Client: The target is a polymerase beta nucleotidyltransferase domain-containing protein from Bacillota: MDQVLMQIKEIAARYPLDKIILFGSRARGDYQETSDYDLAVFGEDISVGRKSQFALEVEEIRTLHKIDIIWVDDRVNEKLKANITREGVVIYESVRPKA

The starting design is a nanobody: EVQLVESGGGLVQPGGSLRLSCAASGRISRIIIMAWYRQAPGKGRELVAGIDVAGDTDYADSVKGRFTISRDNAKNTLYLQMNSLRPEDTAVYYCVANRFMGIGDPPFPSNSSMYWGQGTLVTVSS

Backbone model:
């Protein structure tokens, strides 16, 4: 397991997220060592504070790579959602269903 | 690119008040969350308060009831009203914007998901 992805999964487990999908070149397998991590984060009713705290913890991962977070809601472009679904790899999924 | 310029920091006595401002410019239509973080000497960064485009707010427990975050959308300016200041509020305060991929955005990501201001120092001391 990629050390950056391991850290993301450890962080995510402390937040009320539904799932995280890795997409982009790292999900397709055509990435270079310097390629960014593109993360689609799913979750309903996540407070501003929880989103902000999650983003801070991810920003503080010690890596030379950029980690881009996209919060997926109904404003996300449908073409982008389709690409995420088709090409993406689920790297984190909550074991506890939401009410 | 998003540019964030903070102001309003300074020296204040315990129990006093300060108002921080953060002017945002550049590609601001993609910003969905703005927040204040702080870093006290010798400590890590911590969230102080956040606000989203719908106006929903959240606060760290240590500042609830004393600090108020707000946003003037017409001026693209974020505020933090700090009342009843304590010595433990001494820190460098950072304005932060988190971006969002919206309808019509390019299909590939930009260079960063978080944009930070330069920080403004708040010192609470008698």
């Amino acid at each position: 397991m990629d050390q950056v992805l391991m850290q993301i999964k450890e962080i995510a487990a402390r937040y009320p997220l539904d799932k995280i999908i890795l997409f982009g070149s790292r999900a397709r397998g055509d990435y270079q060592e310097t390629s960014d991590y593109d993360l689609a984060v799913f979750g309903e009713d996540i407070s501003v504070g929880r989103k902000s705290q999650f983003a801070l913890e991810v920003e503080e991962i010690r890596t030379l790579h950029k980690i881009d977070i996209i919060w997926v809601d109904d404003r996300v472009n449908e073409k982008l959602k389709a690409n995420i679904t088709r090409e993406g790899v689920v790297i984190y999924e909550s074991v506890r269903p939401k009410a | 690119e998003v540019q964030l310029v903070e102001s309003g920091g300074g020296l204040v006595q315990p129990g006093g008040s300060l108002r921080l401002s953060c002017a945002a410019s550049g590609r601001i239509s993609r910003i969905i969350i703005m927040a204040w973080y702080r870093q006290a000497p010798g400590k890590g960064r911590e969230l102080v308060a956040g606000i989203d485009v719908a106006g929903d707010t959240d606060y760290a427990d240590s500042v609830k009831g004393r600090f108020t975050i707000s946003r003037d959308n017409a001026k693209n300016t974020l505020y933090l009203q700090m009342n009843s200041l304590r010595p433990e509020d001494t820190a460098v305060y950072y304005c932060v914007a988190n971006r969002f991929m919206g309808i019509g955005d390019p299909p590939f990501p930009s260079n960063s998901s978080m944009y930070w201001g330069q920080g403004t120092l708040v010192t609470v001391s008698s």

How does it sit?

Consultant: The structures and binding effects here are all computed estimates that still need experimental confirmation. Numbering runs sequentially along each chain, without an antibody scheme.

In CDR1, the binder's I32 and I33 meet target W71 and K51, respectively. In CDR2, D52 and D58 lie against target V48, and D58 hydrogen-bonds to target S47 and G49. Framework residues Y37, L47 and W116 cover the target helix bearing G49, S52 and L56. In CDR3, F100 meets target R75 and V76, M101 meets target I70 and L80, S113 hydrogen-bonds to target D68, and M114 rests on target A55 and E59.

Client: What does the first trial, M101→I in CDR3, do?

Consultant: It is predicted to leave binding about the same. Isoleucine meets target I70 and L80 as methionine does, so one hydrophobic side chain seems to stand in for another. Elsewhere, binder F108 gains target F23, while binder I32 leaves target W71 and binder S113 loses its hydrogen bond. The start remains the running best.

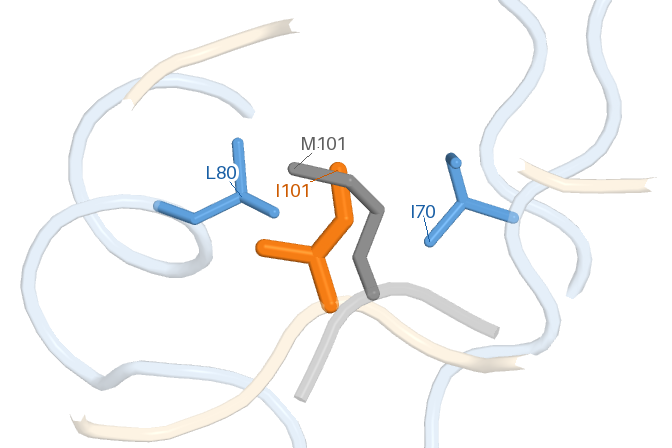
M101→I beside target I70 and L80, with the old side chain gray, the new one orange and target residues blue. These views use one predicted model apiece and draw its polar contacts as dashes; only those that persist from model to model count as bonds in the text.

Client: And F100→Y, next door?

Consultant: Predicted affinity hardly moves, so F100 stays. Tyrosine, with its added hydroxyl, keeps target R75 but loses V76. The binder also trades a backbone hydrogen bond from S113 to target D68 for one from R45 to target E60, changes that may offset each other.

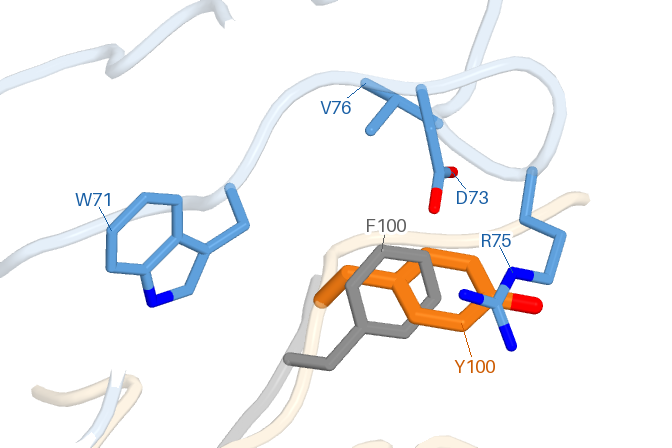
F100→Y with target W71, D73, R75 and V76.

Client: What about N111→Y, further along CDR3?

Consultant: This replacement is predicted to be harmless, without a benefit to carry forward. Asparagine only grazes target K66 and D68, and tyrosine grazes D68 alone. The larger ring apparently finds no surface to settle against.

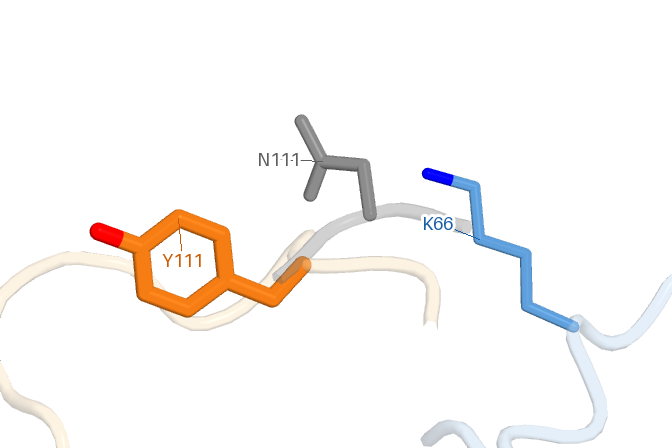
N111→Y near target K66.

Client: How does M101→G fare?

Consultant: It is predicted to improve binding and becomes the running best. Methionine's packing against target I70 and L80 gives way to a faint touch on I70, and binder I32 loses target W71, so the contacts don't explain the gain. Glycine may let the loop adopt a shape that methionine and isoleucine both hinder.

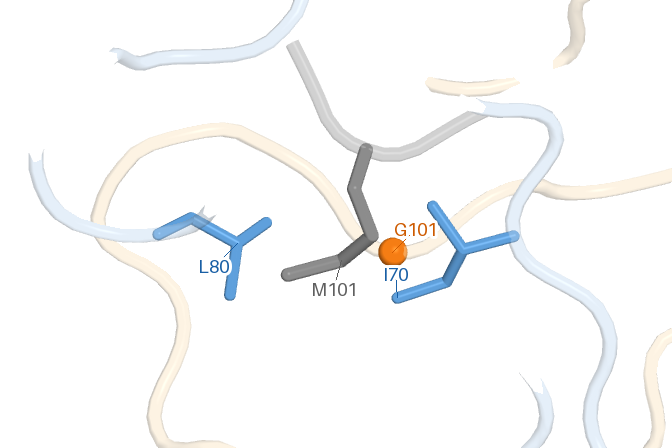
M101→G with target I70 and L80.

Client: With G101 in place, what does M114→F do in CDR3?

Consultant: Predicted affinity decreases, and M114 stays. Methionine lies across A55, L56 and E59 on the target helix, whereas the phenylalanine variant cannot be placed reliably. A flexible chain may follow this surface better than a rigid ring can.

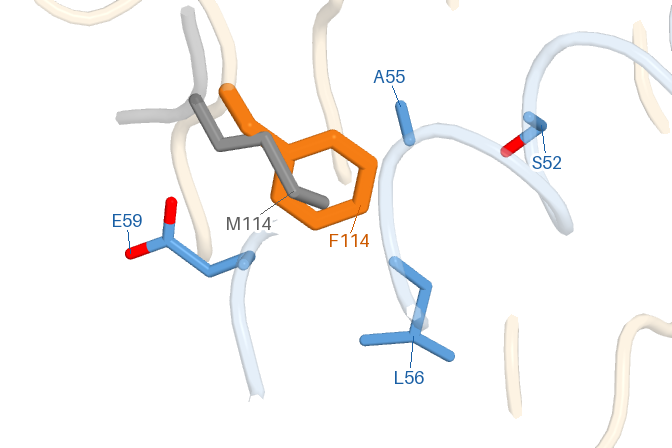
M114→F with target S52, A55, L56 and E59.

Client: And A35→Q in CDR1?

Consultant: That is predicted to impair binding severely, so it is dropped. Alanine sits just within reach of target S52, and with glutamine the model finds no dependable arrangement of the complex. Crowding is a plausible cause: a residue with little contact can still matter by being small.

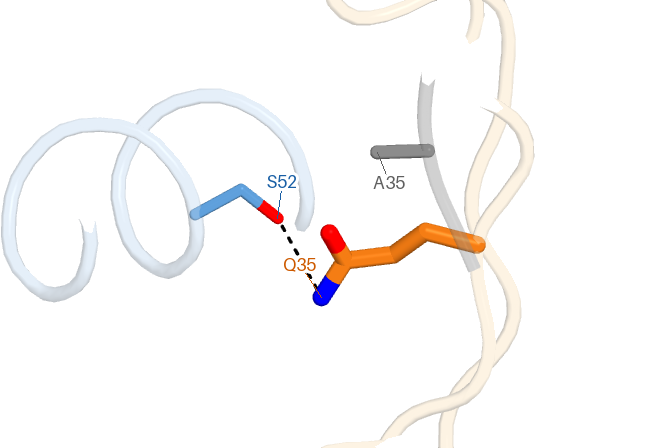
A35→Q beside target S52.

Client: What happens with N111→S?

Consultant: Predicted binding is essentially unchanged, and N111 remains. Serine keeps a light touch on target D68 and gives up the one on K66. Since tyrosine is also tolerated, side-chain size seems to matter little here.

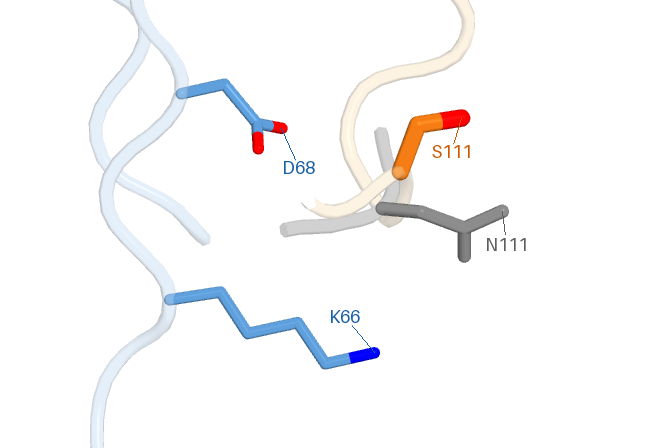
N111→S with target K66 and D68.

Client: How about N98→I, near the start of CDR3?

Consultant: It is predicted to strengthen binding, and joins G101 in the running best. Asparagine only skims target S52 and A55, while isoleucine fits against S52. A branched nonpolar side chain probably fills this space beside the helix better, and avoids burying an amide that needs hydrogen-bond partners.

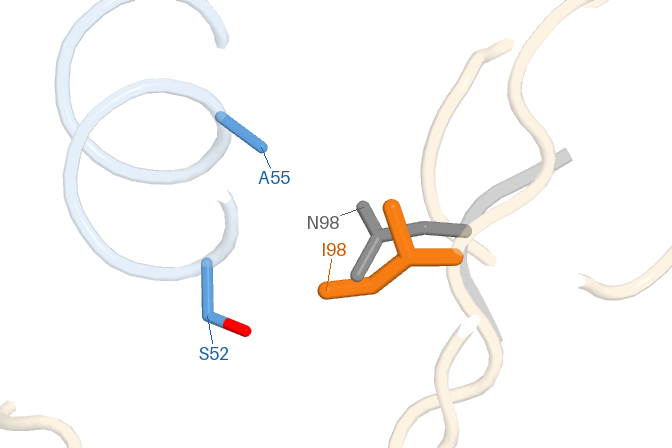
N98→I with target S52 and A55.

Client: What does P106→A do in the middle of CDR3?

Consultant: The predicted effect is neutral, so P106 stays. Proline brushes target L80, and alanine makes no lasting contact. Binder P109 now rests against that leucine, which suggests the loop can redistribute its contacts at little cost.

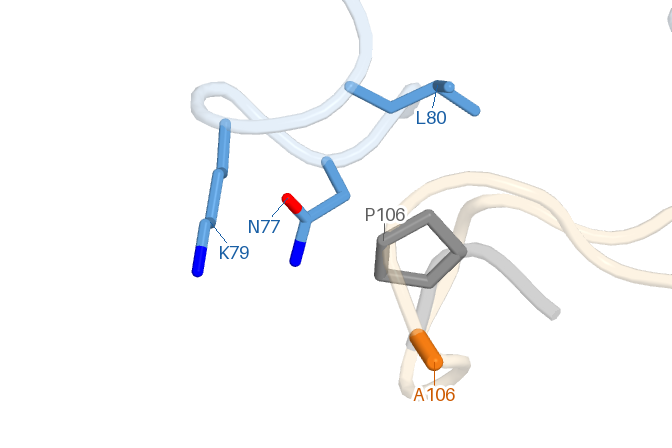
P106→A with target N77, K79 and L80.

Client: And R99→K, in the same loop?

Consultant: Predicted affinity stays about level, and the running best stands. Arginine has only a marginal contact with target I69, and lysine has no consistent partner. The replacement preserves the positive charge and seems to have little interface to disturb.

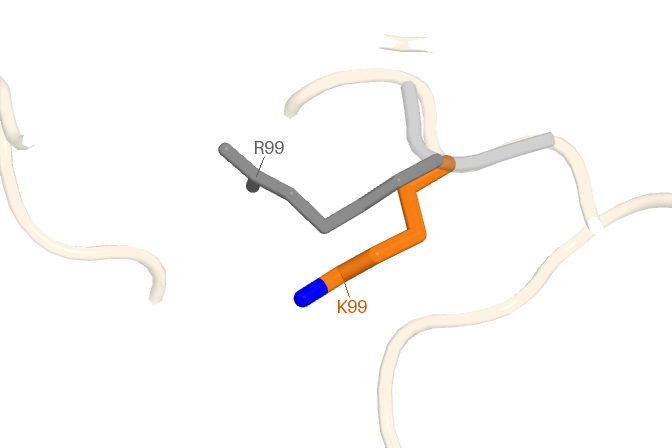
R99→K in the binder's CDR3.

Client: What comes of S112→T, also in CDR3?

Consultant: It is predicted to be neither helpful nor harmful, and is not kept. Serine lightly touches target E59, K66 and D68, while threonine hydrogen-bonds to D68 through its backbone. An added hydrogen bond need not pay off, perhaps because its partners must give up bonds to water.

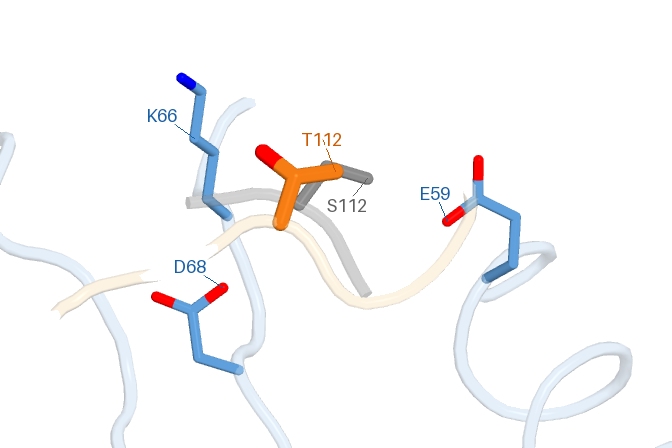
S112→T with target E59, K66 and D68.

Client: Back in CDR1, how does I33→L fare?

Consultant: This trial is predicted to weaken binding, so I33 stays. Both isomers lie against target V48 and K51, but with leucine, binder I98 loses its contact with target S52. Moving the branch point may shift how the binder sits on the helix.

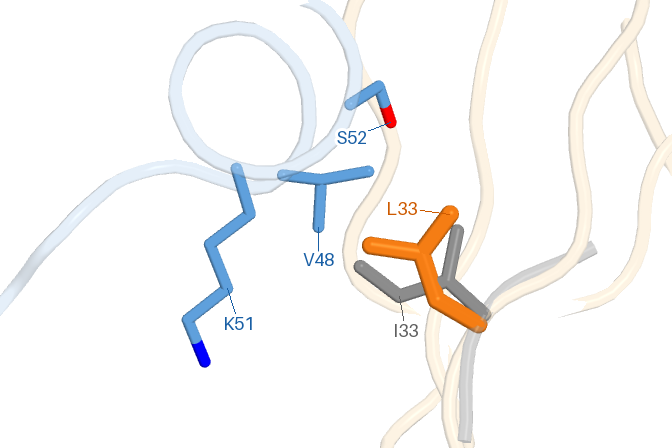
I33→L with target V48, K51 and S52.

Client: And its neighbor, I32→D?

Consultant: Predicted affinity increases greatly, and D32 joins I98 and G101 in the running best. Isoleucine has no stable target contact by this stage, whereas aspartate forms a salt bridge with target R75. Binder Y37 also gains hydrogen bonds to target S52 and Q53, and binder F108 meets target N77, though binder L47 loses target S52. Swapping an idle hydrophobic group for a complementary charge probably drives the gain.

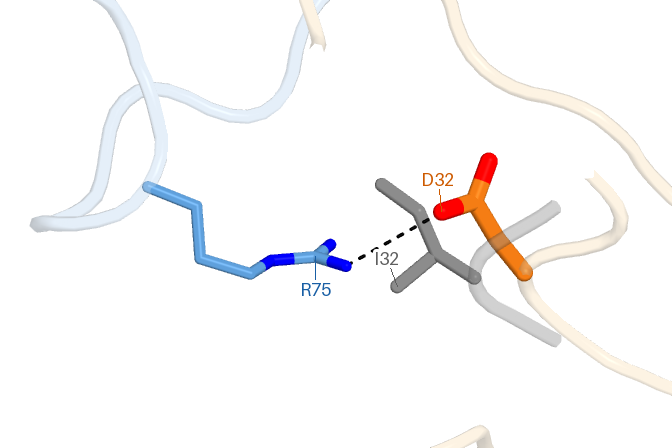
I32→D beside target R75.

Client: What about G104→T in CDR3?

Consultant: Binding is predicted to stay much the same, so G104 remains. Glycine's slight contact with target N77 disappears, threonine finds no regular partner, and binder F108 also leaves that asparagine. Those contacts appear dispensable.

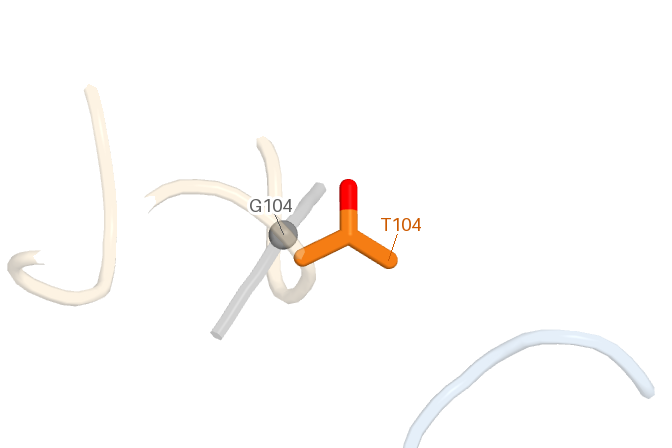
G104→T in the binder's CDR3.

Client: What does G101→V do?

Consultant: It is predicted to be harmful, and glycine stays. In the running best, G101 makes a backbone-to-backbone hydrogen bond with I69 on a target strand. Valine keeps that bond and adds packing against target D68, I69 and I70. However, binder Y37 loses its hydrogen bonds to target S52 and Q53, while binder L47 regains target S52. A side chain here may nudge the binder out of its preferred seating, consistent with glycine also outranking methionine.

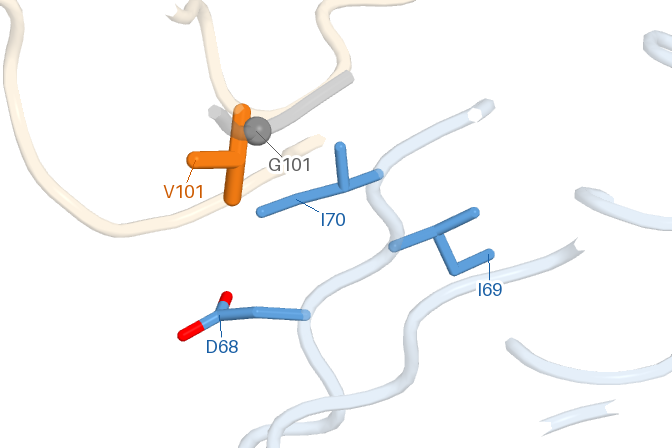
G101→V with target D68, I69 and I70.

Client: How does P106→S compare?

Consultant: Predicted affinity is about equal, and the running best is unchanged. Proline now has no persistent contact, and serine just reaches target N77. Binder F108 loses that asparagine as the backbone of binder D105 bonds to it, while binder I98 and P107 gain target A55 and K79, respectively. As with alanine, the loop seems to adjust without net benefit.

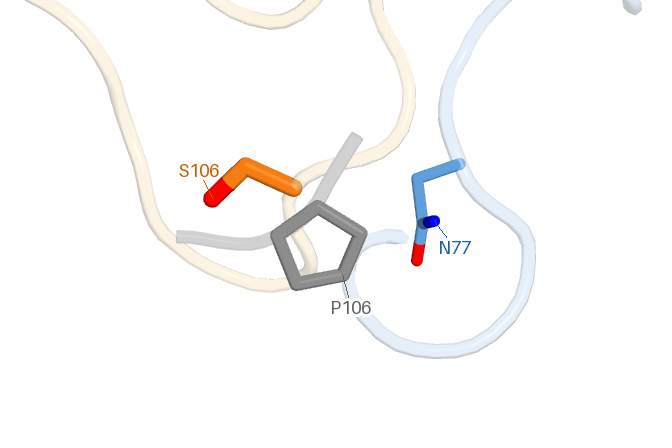
P106→S near target N77.

Client: And I33→R?

Consultant: It is predicted to weaken binding sharply and is discarded. Isoleucine sits against target V48 and K51, but the arginine variant yields no trustworthy placement. A long, positive side chain probably fits poorly beside a valine and a lysine. Since leucine also falls short, shape seems to matter as well as charge.

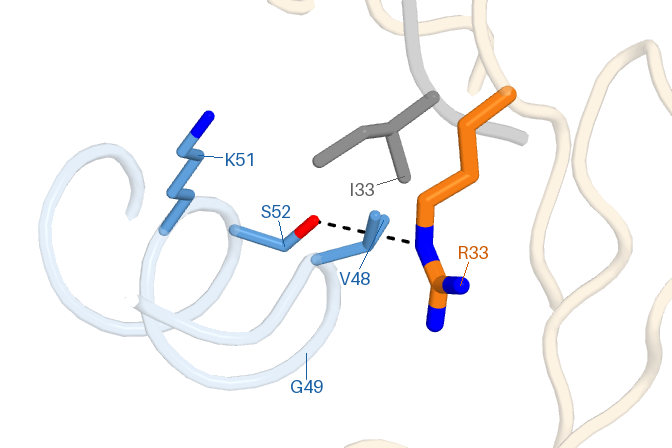
I33→R with target V48, G49, K51 and S52.

Client: In CDR2, what happens with D52→V?

Consultant: This replacement is predicted to impair binding, so D52 stays. Both residues contact target V48, but with valine, binder I33 loses target K51 and binder Y37 loses its hydrogen bonds to target S52 and Q53. New framework packing against target S52 and L56 apparently fails to compensate. The negative charge may help position the binder near target K51.

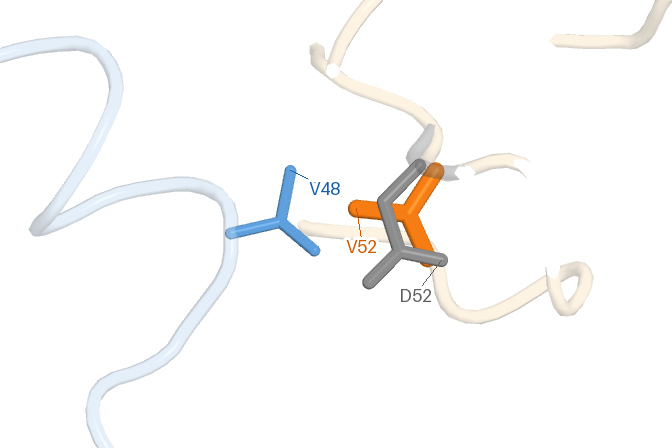
D52→V beside target V48.

Client: And D52→E?

Consultant: It is predicted to be harmless but no better, so aspartate is retained. Glutamate keeps the contact with target V48 and adds a salt bridge to target K51. Ordering the longer side chain may cost about what the bridge provides.

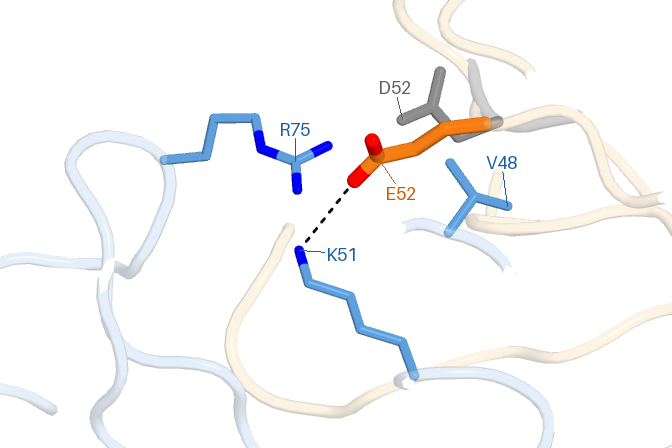
D52→E with target V48, K51 and R75.

Client: Which design is best overall?

Consultant: The one carrying I32→D, N98→I and M101→G, which is predicted to bind far better than the start: EVQLVESGGGLVQPGGSLRLSCAASGRISRIDIMAWYRQAPGKGRELVAGIDVAGDTDYADSVKGRFTISRDNAKNTLYLQMNSLRPEDTAVYYCVAIRFGGIGDPPFPSNSSMYWGQGTLVTVSS

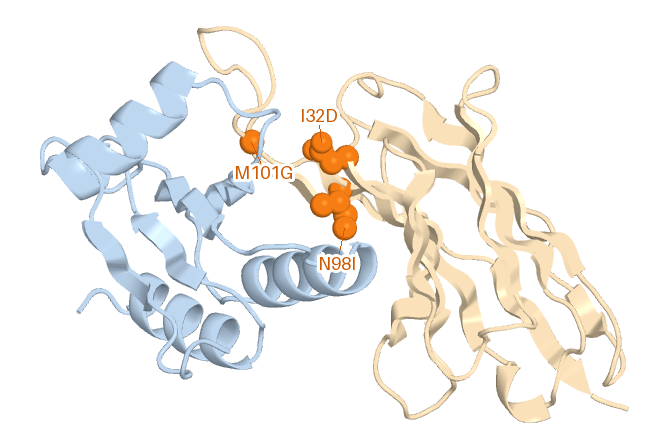
The final complex, with the target pale blue, the binder pale orange and the side chains that differ from the start as orange spheres.

Client: So what does this target want from a binder?

Consultant: The predictions favor a close fit along the target helix from V48 to E60. Binder I33, I98, F100, M114 and W116 supply hydrophobic packing there. Around them, binder Y37 hydrogen-bonds to target S52 and Q53, binder D58 to target S47 and G49, and binder R45 pairs with target E60. Of these, Y37, R45, D58 and W116 are never varied, so their roles rest on modelled contacts alone.

Along the target strand from I67 to W71, the predictions favor hydrogen bonds involving backbone, from binder G101 and S112, with no side chain at 101. They also favor aspartate at binder position 32, facing target R75, and either acidic residue at binder position 52, near target K51.

The replacements to avoid in the binder are glutamine for the small A35, leucine or arginine at 33, phenylalanine at 114, and valine at 52 or 101. Positions 99, 104, 106, 111 and 112 tolerate the replacements tried, and 100 accepts tyrosine, all without predicted gain. Extra contacts alone are a poor guide, so judge each replacement by what it does across the whole interface.